User: The target is the growth inhibitor PemK from Actinomycetota, possibly just one domain of it, and the binder is an antibody Fv. What site does the antibody face?

Target: MRGDVYQLRAPRDARGHEQQGRRFAVVVQADDFDMLSTWMVAPTSTSARPATFRPVIERDGTATRVLVEQTSAVDPTRLGEQVGRLSFEEQRAIDAALRLLLAL

Starting antibody: VH: QITLKESGPTLVKPTQTLTLTCTVSGFSVADHNIHWIRQPPGKALEWLGVIELGGRKVYNAAFMSRLTITKDNSKNQVVLTMNNMDPVDTATYYCARKEWDVAFFVYWGQGTLVTVSS VL: DIQMTQSPSSLSASVGDRVTITCKASQDIDDDLAWYQQKPGKAPKLLIYDASSRATGVPDRFSGSGYGTDFTFTISSLQPEDIATYFCQQDFDTPWTFGQGTKLEIK

In silico complex, binder last:
């Protein structure tokens, strides 16, 4: 569902390391399209530079930026466990970022 | 106060289908993932699967051919169904919930022992 | 599946002793490891998460360390109420897997 937040797992290398710290994926597609074989998600990053199209959300007591400009199609079976969903205010901020980036 | 409680039969015959219900209070199954975990007597815990708050289901591949997890948000219940039970499936069955800022199981039901024998 | 191997399988110690239990993962799991205590007839209780963080209300005598494949759980001064079985669990990749447990008894 739109606004659902999943844990994002990077593919492991031969040493089994995740390449970045704990990251999340935010579902940005409308709910009517949840049956599609891929989902549109925006990743998060704690180290990303601030931008008006990178709203801040809180996960695990820590602020992180949603990289709305990096929204992509993913296989939902490759997402980690669902960890929650956005607040109303957080969802409004994602909506504003999408409108800005897509000139809507 | 967060609680989970497993209910269902304590004795099942081989080949029969097991149905267990997890009833929760203090939170909604619409807002939290519910996991099923079992423990054969004297053995390690085995993770069976999860139903996520948004309705996605993930099963342990070792059980997925005979395992179904469903939920009813209005009853605040999660249901485990396991087909074709065998004596090796004798175990205590738990439902459990993680704390969302801790990625591990904080809340457990009391467990229910299910014995599979003739 | 990620295999979790605990050592030892059982342990006897005296009140006040330092107790150490190890857990080895079959692959690198970063710090995605928890330790649980389980008393007879009871559900597991989370003690340590993310390899070294104590869960709320867990006494200071319980600690954990490790990263990658080798993890250690320590009770610094064993108390009578610490009689239990202790399990590790990885949360790196599904299926979530548990160690076979270490049964701790008081001499």

Reply: The site is a patch of PemK strands and loops, rich in charged residues, that includes R9, R59 and the stretch from G80 to R85. I label antibody residues HC for heavy chain and LC for light chain, numbered sequentially along each; unlabelled residues belong to the target. All structures and binding changes here are computed predictions, not experimental observations.

User: What does HC E52Q do to the starting antibody?

Reply: Predicted binding is weaker. HC E52, in CDR-H2, rests against target Q82 and hydrogen bonds to its backbone. Glutamine has a similar shape without the charge, but the mutant cannot be placed reliably, so the structural cause is unclear. The parent sequence, meaning the best design so far, stays unchanged.

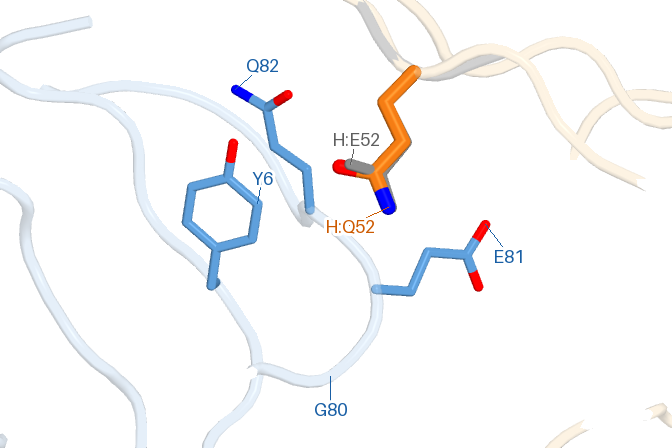
HC E52Q laid onto the parent's pose, with the old side chain in gray, the new one in orange and target Y6, G80, E81 and Q82 in blue. These views use one predicted model apiece and draw its polar contacts as dashes; the discussion ignores those that don't recur across predictions.

User: What about HC H35R?

Reply: Predicted binding is about the same, so histidine stays. Its hydrogen bond to target E81 becomes a salt bridge with arginine, while HC K98 loses its own salt bridge to E81. One charge pair seems simply to replace another.

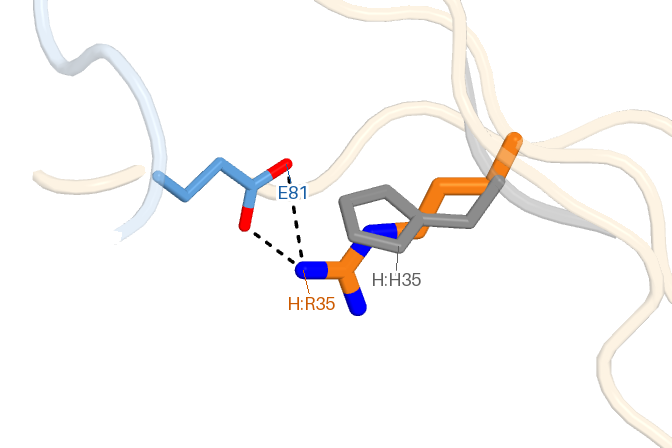
HC H35R beside target E81.

User: How does HC W100F fare?

Reply: This mutant has stronger predicted binding and becomes the parent sequence. Tryptophan at this CDR-H3 position leans on target R59. Phenylalanine nestles among V5, F24, R59, D60, T64 and V83, and its backbone hydrogen bonds to D60. The smaller ring probably fits a partly hydrophobic hollow that tryptophan cannot enter. Elsewhere, HC R97 gains a salt bridge to D60, while HC G54 and HC R56 give up some contacts.

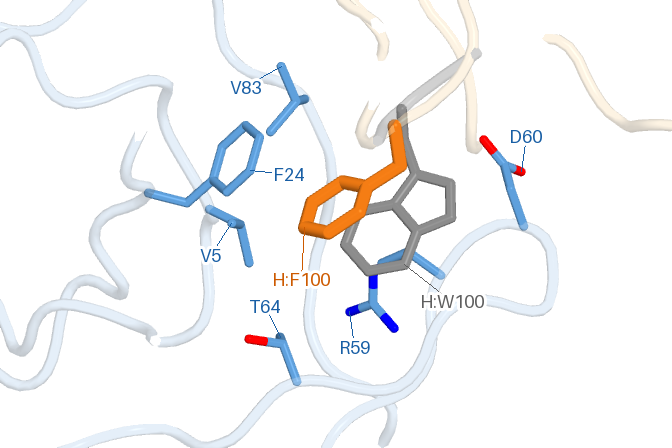
HC W100F, with the old binder laid onto the new pose, among target V5, F24, R59, D60, T64 and V83.

User: And HC N33S?

Reply: Predicted binding is far weaker, and asparagine is kept. HC N33, in CDR-H1, lies against target E81 and hydrogen bonds to both E81 and the Q82 backbone. Serine may be too short to bridge the two as an amide can, though the mutant has no dependable structure to confirm this.

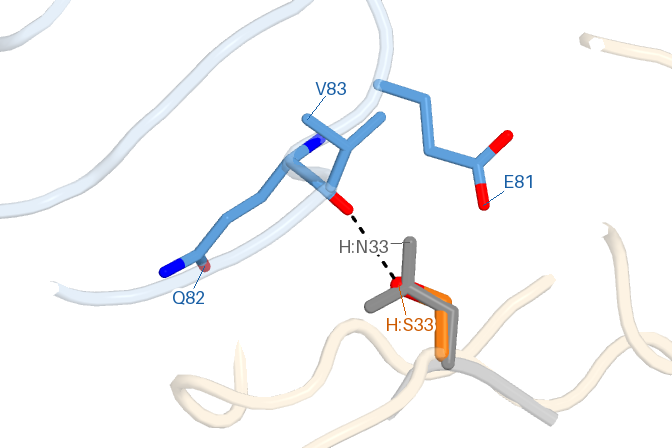
HC N33S near target E81, Q82 and V83.

User: What happens with HC L53A?

Reply: The mutation makes predicted binding much weaker, so leucine remains. HC L53, in CDR-H2, covers target Q82 and G84. Glycine leaves its backbone accessible, and leucine plausibly lies over that surface where alanine falls short. The mutant's own placement is too uncertain to interpret.

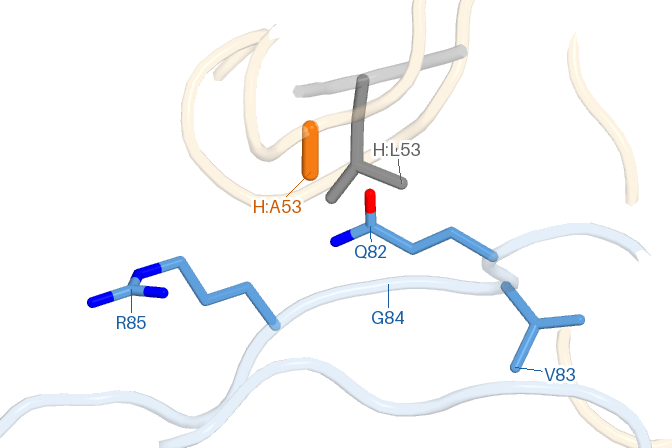
HC L53A alongside target Q82, V83, G84 and R85.

User: What is the result for LC D30Q?

Reply: There is little change in predicted binding, and the mutation is not kept. The CDR-L1 aspartate only grazes target R12, and glutamine just brushes A10 and Q20. That suggests a position on the rim of the interface.

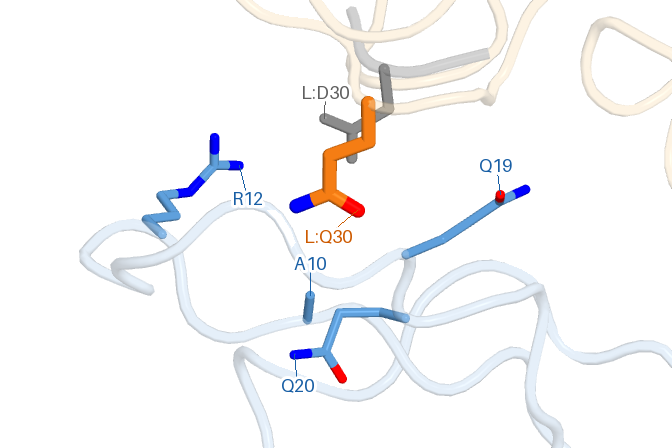
LC D30Q with target A10, R12, Q19 and Q20.

User: How about HC A103Q?

Reply: Binding is predicted to be stronger, and the mutation joins HC W100F in the parent sequence. Alanine in this part of CDR-H3 touches target R22, whereas glutamine lies against F24, perhaps because it is long enough to reach the ring. A close approach between two negative charges, HC E99 and target D60, also disappears, which may contribute.

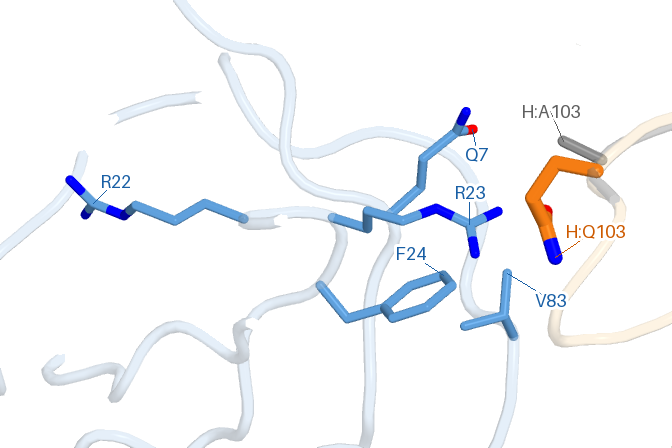
HC A103Q amid target Q7, R22, R23, F24 and V83.

User: What does LC D30G do?

Reply: Predicted binding is essentially unchanged, so aspartate stays. In the current parent sequence, LC D30 is modelled against target R12 with a salt bridge, while glycine makes no lasting contact. The bridge seems to be worth little, as is common for charge pairs exposed to water.

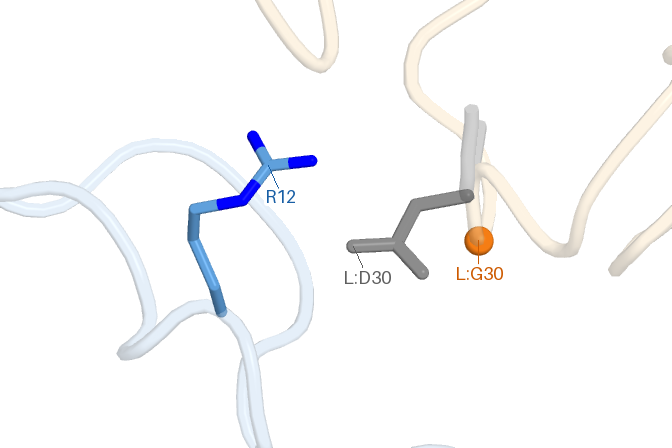
LC D30G and target R12.

User: And HC F100M?

Reply: Far weaker binding is predicted, and phenylalanine is retained. In the parent sequence it contacts target F24, R59, D60, T62 and V83, with a backbone hydrogen bond to D60. Methionine merely rests against D60. HC D31 also loses its bond to R59, and HC H32 and HC R97 lose theirs to D60, although a few contacts form elsewhere. Given the tryptophan result, this spot appears to suit a compact, rigid ring rather than just any hydrophobic group.

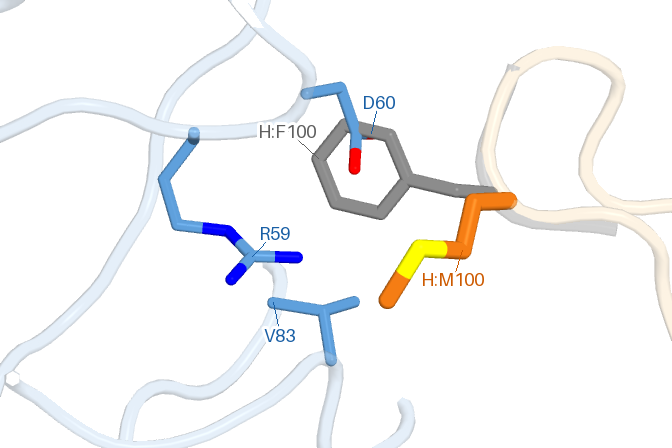
HC F100M, with the old binder laid onto the new pose, near target R59, D60 and V83.

User: How does HC V102P compare?

Reply: It is about level with the parent sequence in predicted binding and is not carried forward. The CDR-H3 valine skims target R23, and proline has no consistent contact. HC D101 and HC Q103 gain some packing while HC F100 loses its backbone hydrogen bond to D60, so the effects may cancel.

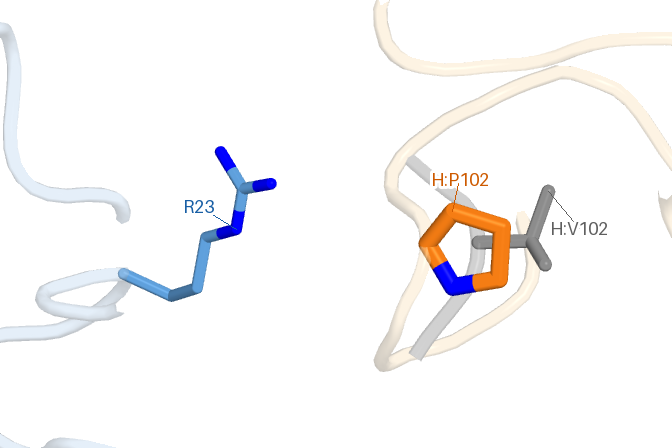
HC V102P and target R23.

User: What about HC E52S?

Reply: Predicted binding becomes much weaker, so glutamate stays. HC E52 now lies along target E81 and Q82, while serine hardly reaches Q82. HC D101 also loses contact with T62. Lost reach may matter, but the similarly sized glutamine also weakens predicted binding in the starting antibody, so the carboxylate itself may count. These contacts do not show why.

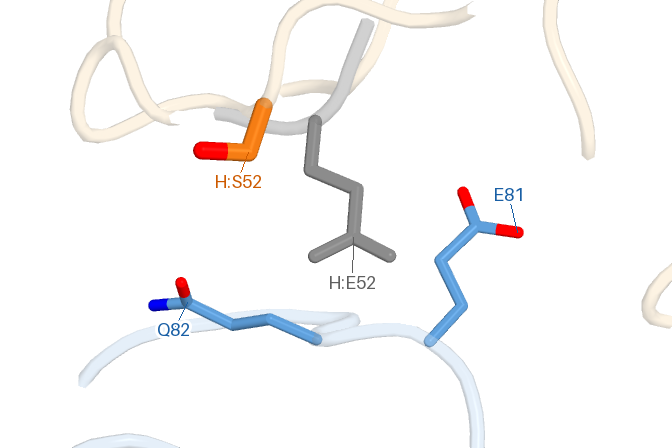
HC E52S next to target E81 and Q82.

User: What comes of HC D101N?

Reply: Predicted binding holds roughly steady, and the parent sequence stands. The CDR-H3 aspartate makes a salt bridge and a backbone hydrogen bond to target R23, and touches T62. Asparagine keeps only the T62 contact, which suggests that the links to R23 are dispensable.

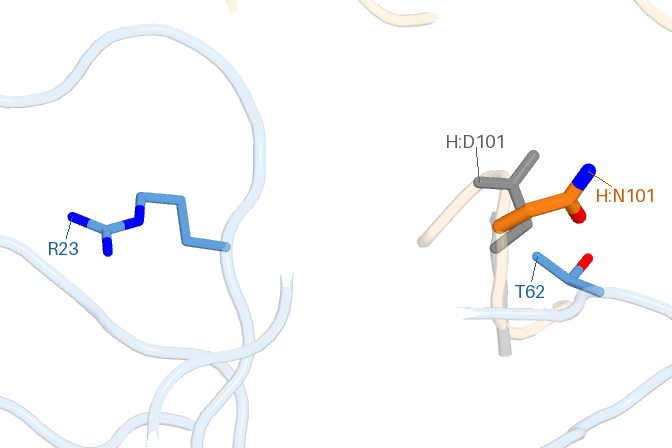
HC D101N with target R23 and T62.

User: And HC D101Y?

Reply: Here predicted binding is weaker, and the mutation is dropped. Tyrosine still touches target T62 but trades the R23 links for packing and hydrogen bonds with R22. Meanwhile, HC H32 loses its hydrogen bond to D60, and HC F100 loses contact with T62. Since asparagine is tolerated, the likelier problem is bulk disturbing nearby contacts rather than the missing charge.

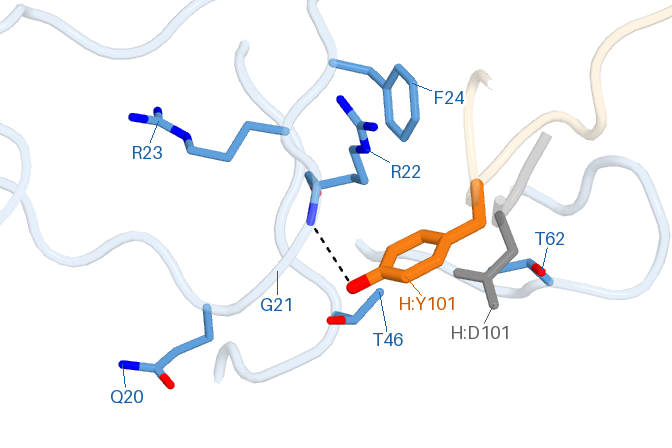
HC D101Y among target Q20, G21, R22, R23, F24, T46 and T62.

User: What does LC W96R do?

Reply: It gives stronger predicted binding and enters the parent sequence. The CDR-L3 tryptophan has only a glancing contact with target E81, whereas arginine forms a salt bridge to it. HC K98 also settles against E81, and the LC F92 backbone gains a hydrogen bond to R9. These gains apparently outweigh two new pairings of like charges, LC R96 near R9 and LC D91 near E81. Unlike HC H35R, this mutation adds a positive partner for E81 while preserving the HC K98 salt bridge.

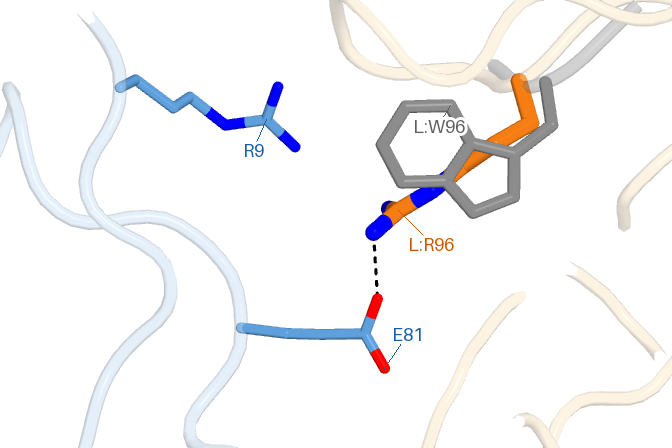
LC W96R with target R9 and E81.

User: How does HC L53E fare?

Reply: Predicted binding is far weaker, so leucine is kept. HC L53 spans target Q82, V83 and G84. Glutamate still touches Q82 and G84, and even adds a salt bridge to R59 and a hydrogen bond to the G84 backbone, but it loses V83. Those polar bonds probably fail to repay the cost of stripping water from a carboxylate. Together with the alanine mutant, this points to a need for both size and hydrophobicity.

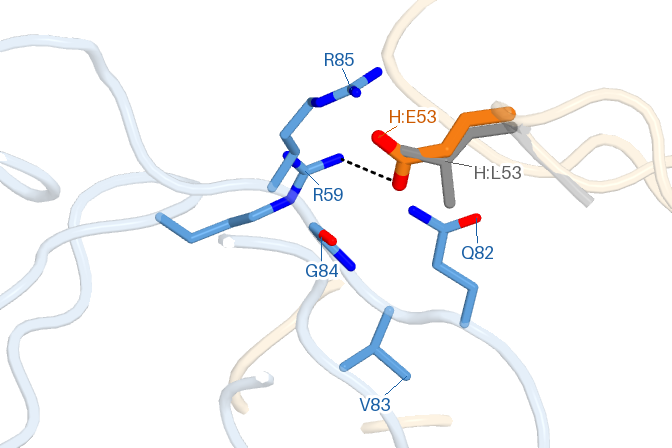
HC L53E near target R59, Q82, V83, G84 and R85.

User: Which design ranks highest overall?

Reply: It is HC W100F + HC A103Q + LC W96R. Its predicted binding is far stronger than the starting antibody's, and its interface is modelled with confidence.

Final antibody: VH: QITLKESGPTLVKPTQTLTLTCTVSGFSVADHNIHWIRQPPGKALEWLGVIELGGRKVYNAAFMSRLTITKDNSKNQVVLTMNNMDPVDTATYYCARKEFDVQFFVYWGQGTLVTVSS VL: DIQMTQSPSSLSASVGDRVTITCKASQDIDDDLAWYQQKPGKAPKLLIYDASSRATGVPDRFSGSGYGTDFTFTISSLQPEDIATYFCQQDFDTPRTFGQGTKLEIK

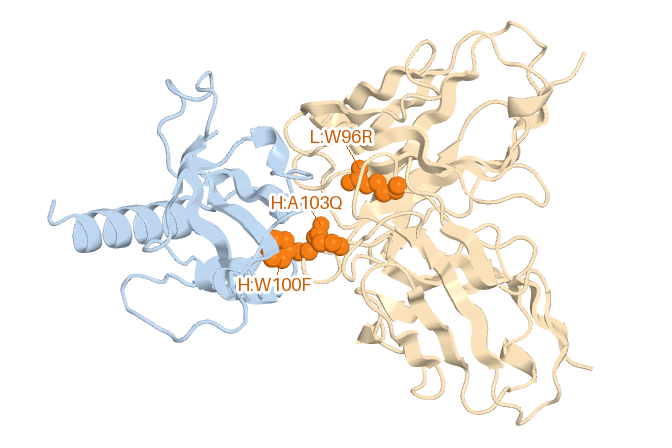
The whole final complex, with the target in pale blue, the antibody in pale orange and the side chains that differ from the start as orange spheres.

User: What does this target want from a binder?

Reply: The predictions favor a compact aromatic ring, HC F100, seated among target F24, R59, D60, T62 and V83. Around it, HC Q103 reaches F24, while HC H32 and HC R97 bond to D60. They also favor polar and positive partners for target E81: hydrogen bonds from HC N33 and HC H35, and salt bridges from HC K98 and LC R96. Along the adjoining stretch, they prefer glutamate at HC 52 beside Q82 and hydrophobic leucine at HC 53 over Q82 to G84.

The substitutions tried at LC 30 and HC 102 make little predicted difference, as do arginine at HC 35 and asparagine at HC 101. The predictions argue against tryptophan or methionine at HC 100, serine at HC 33, serine or glutamine at HC 52, and bulky tyrosine at HC 101. At HC 53, they disfavor both a small side chain and an acidic one, even when the acid brings a new salt bridge.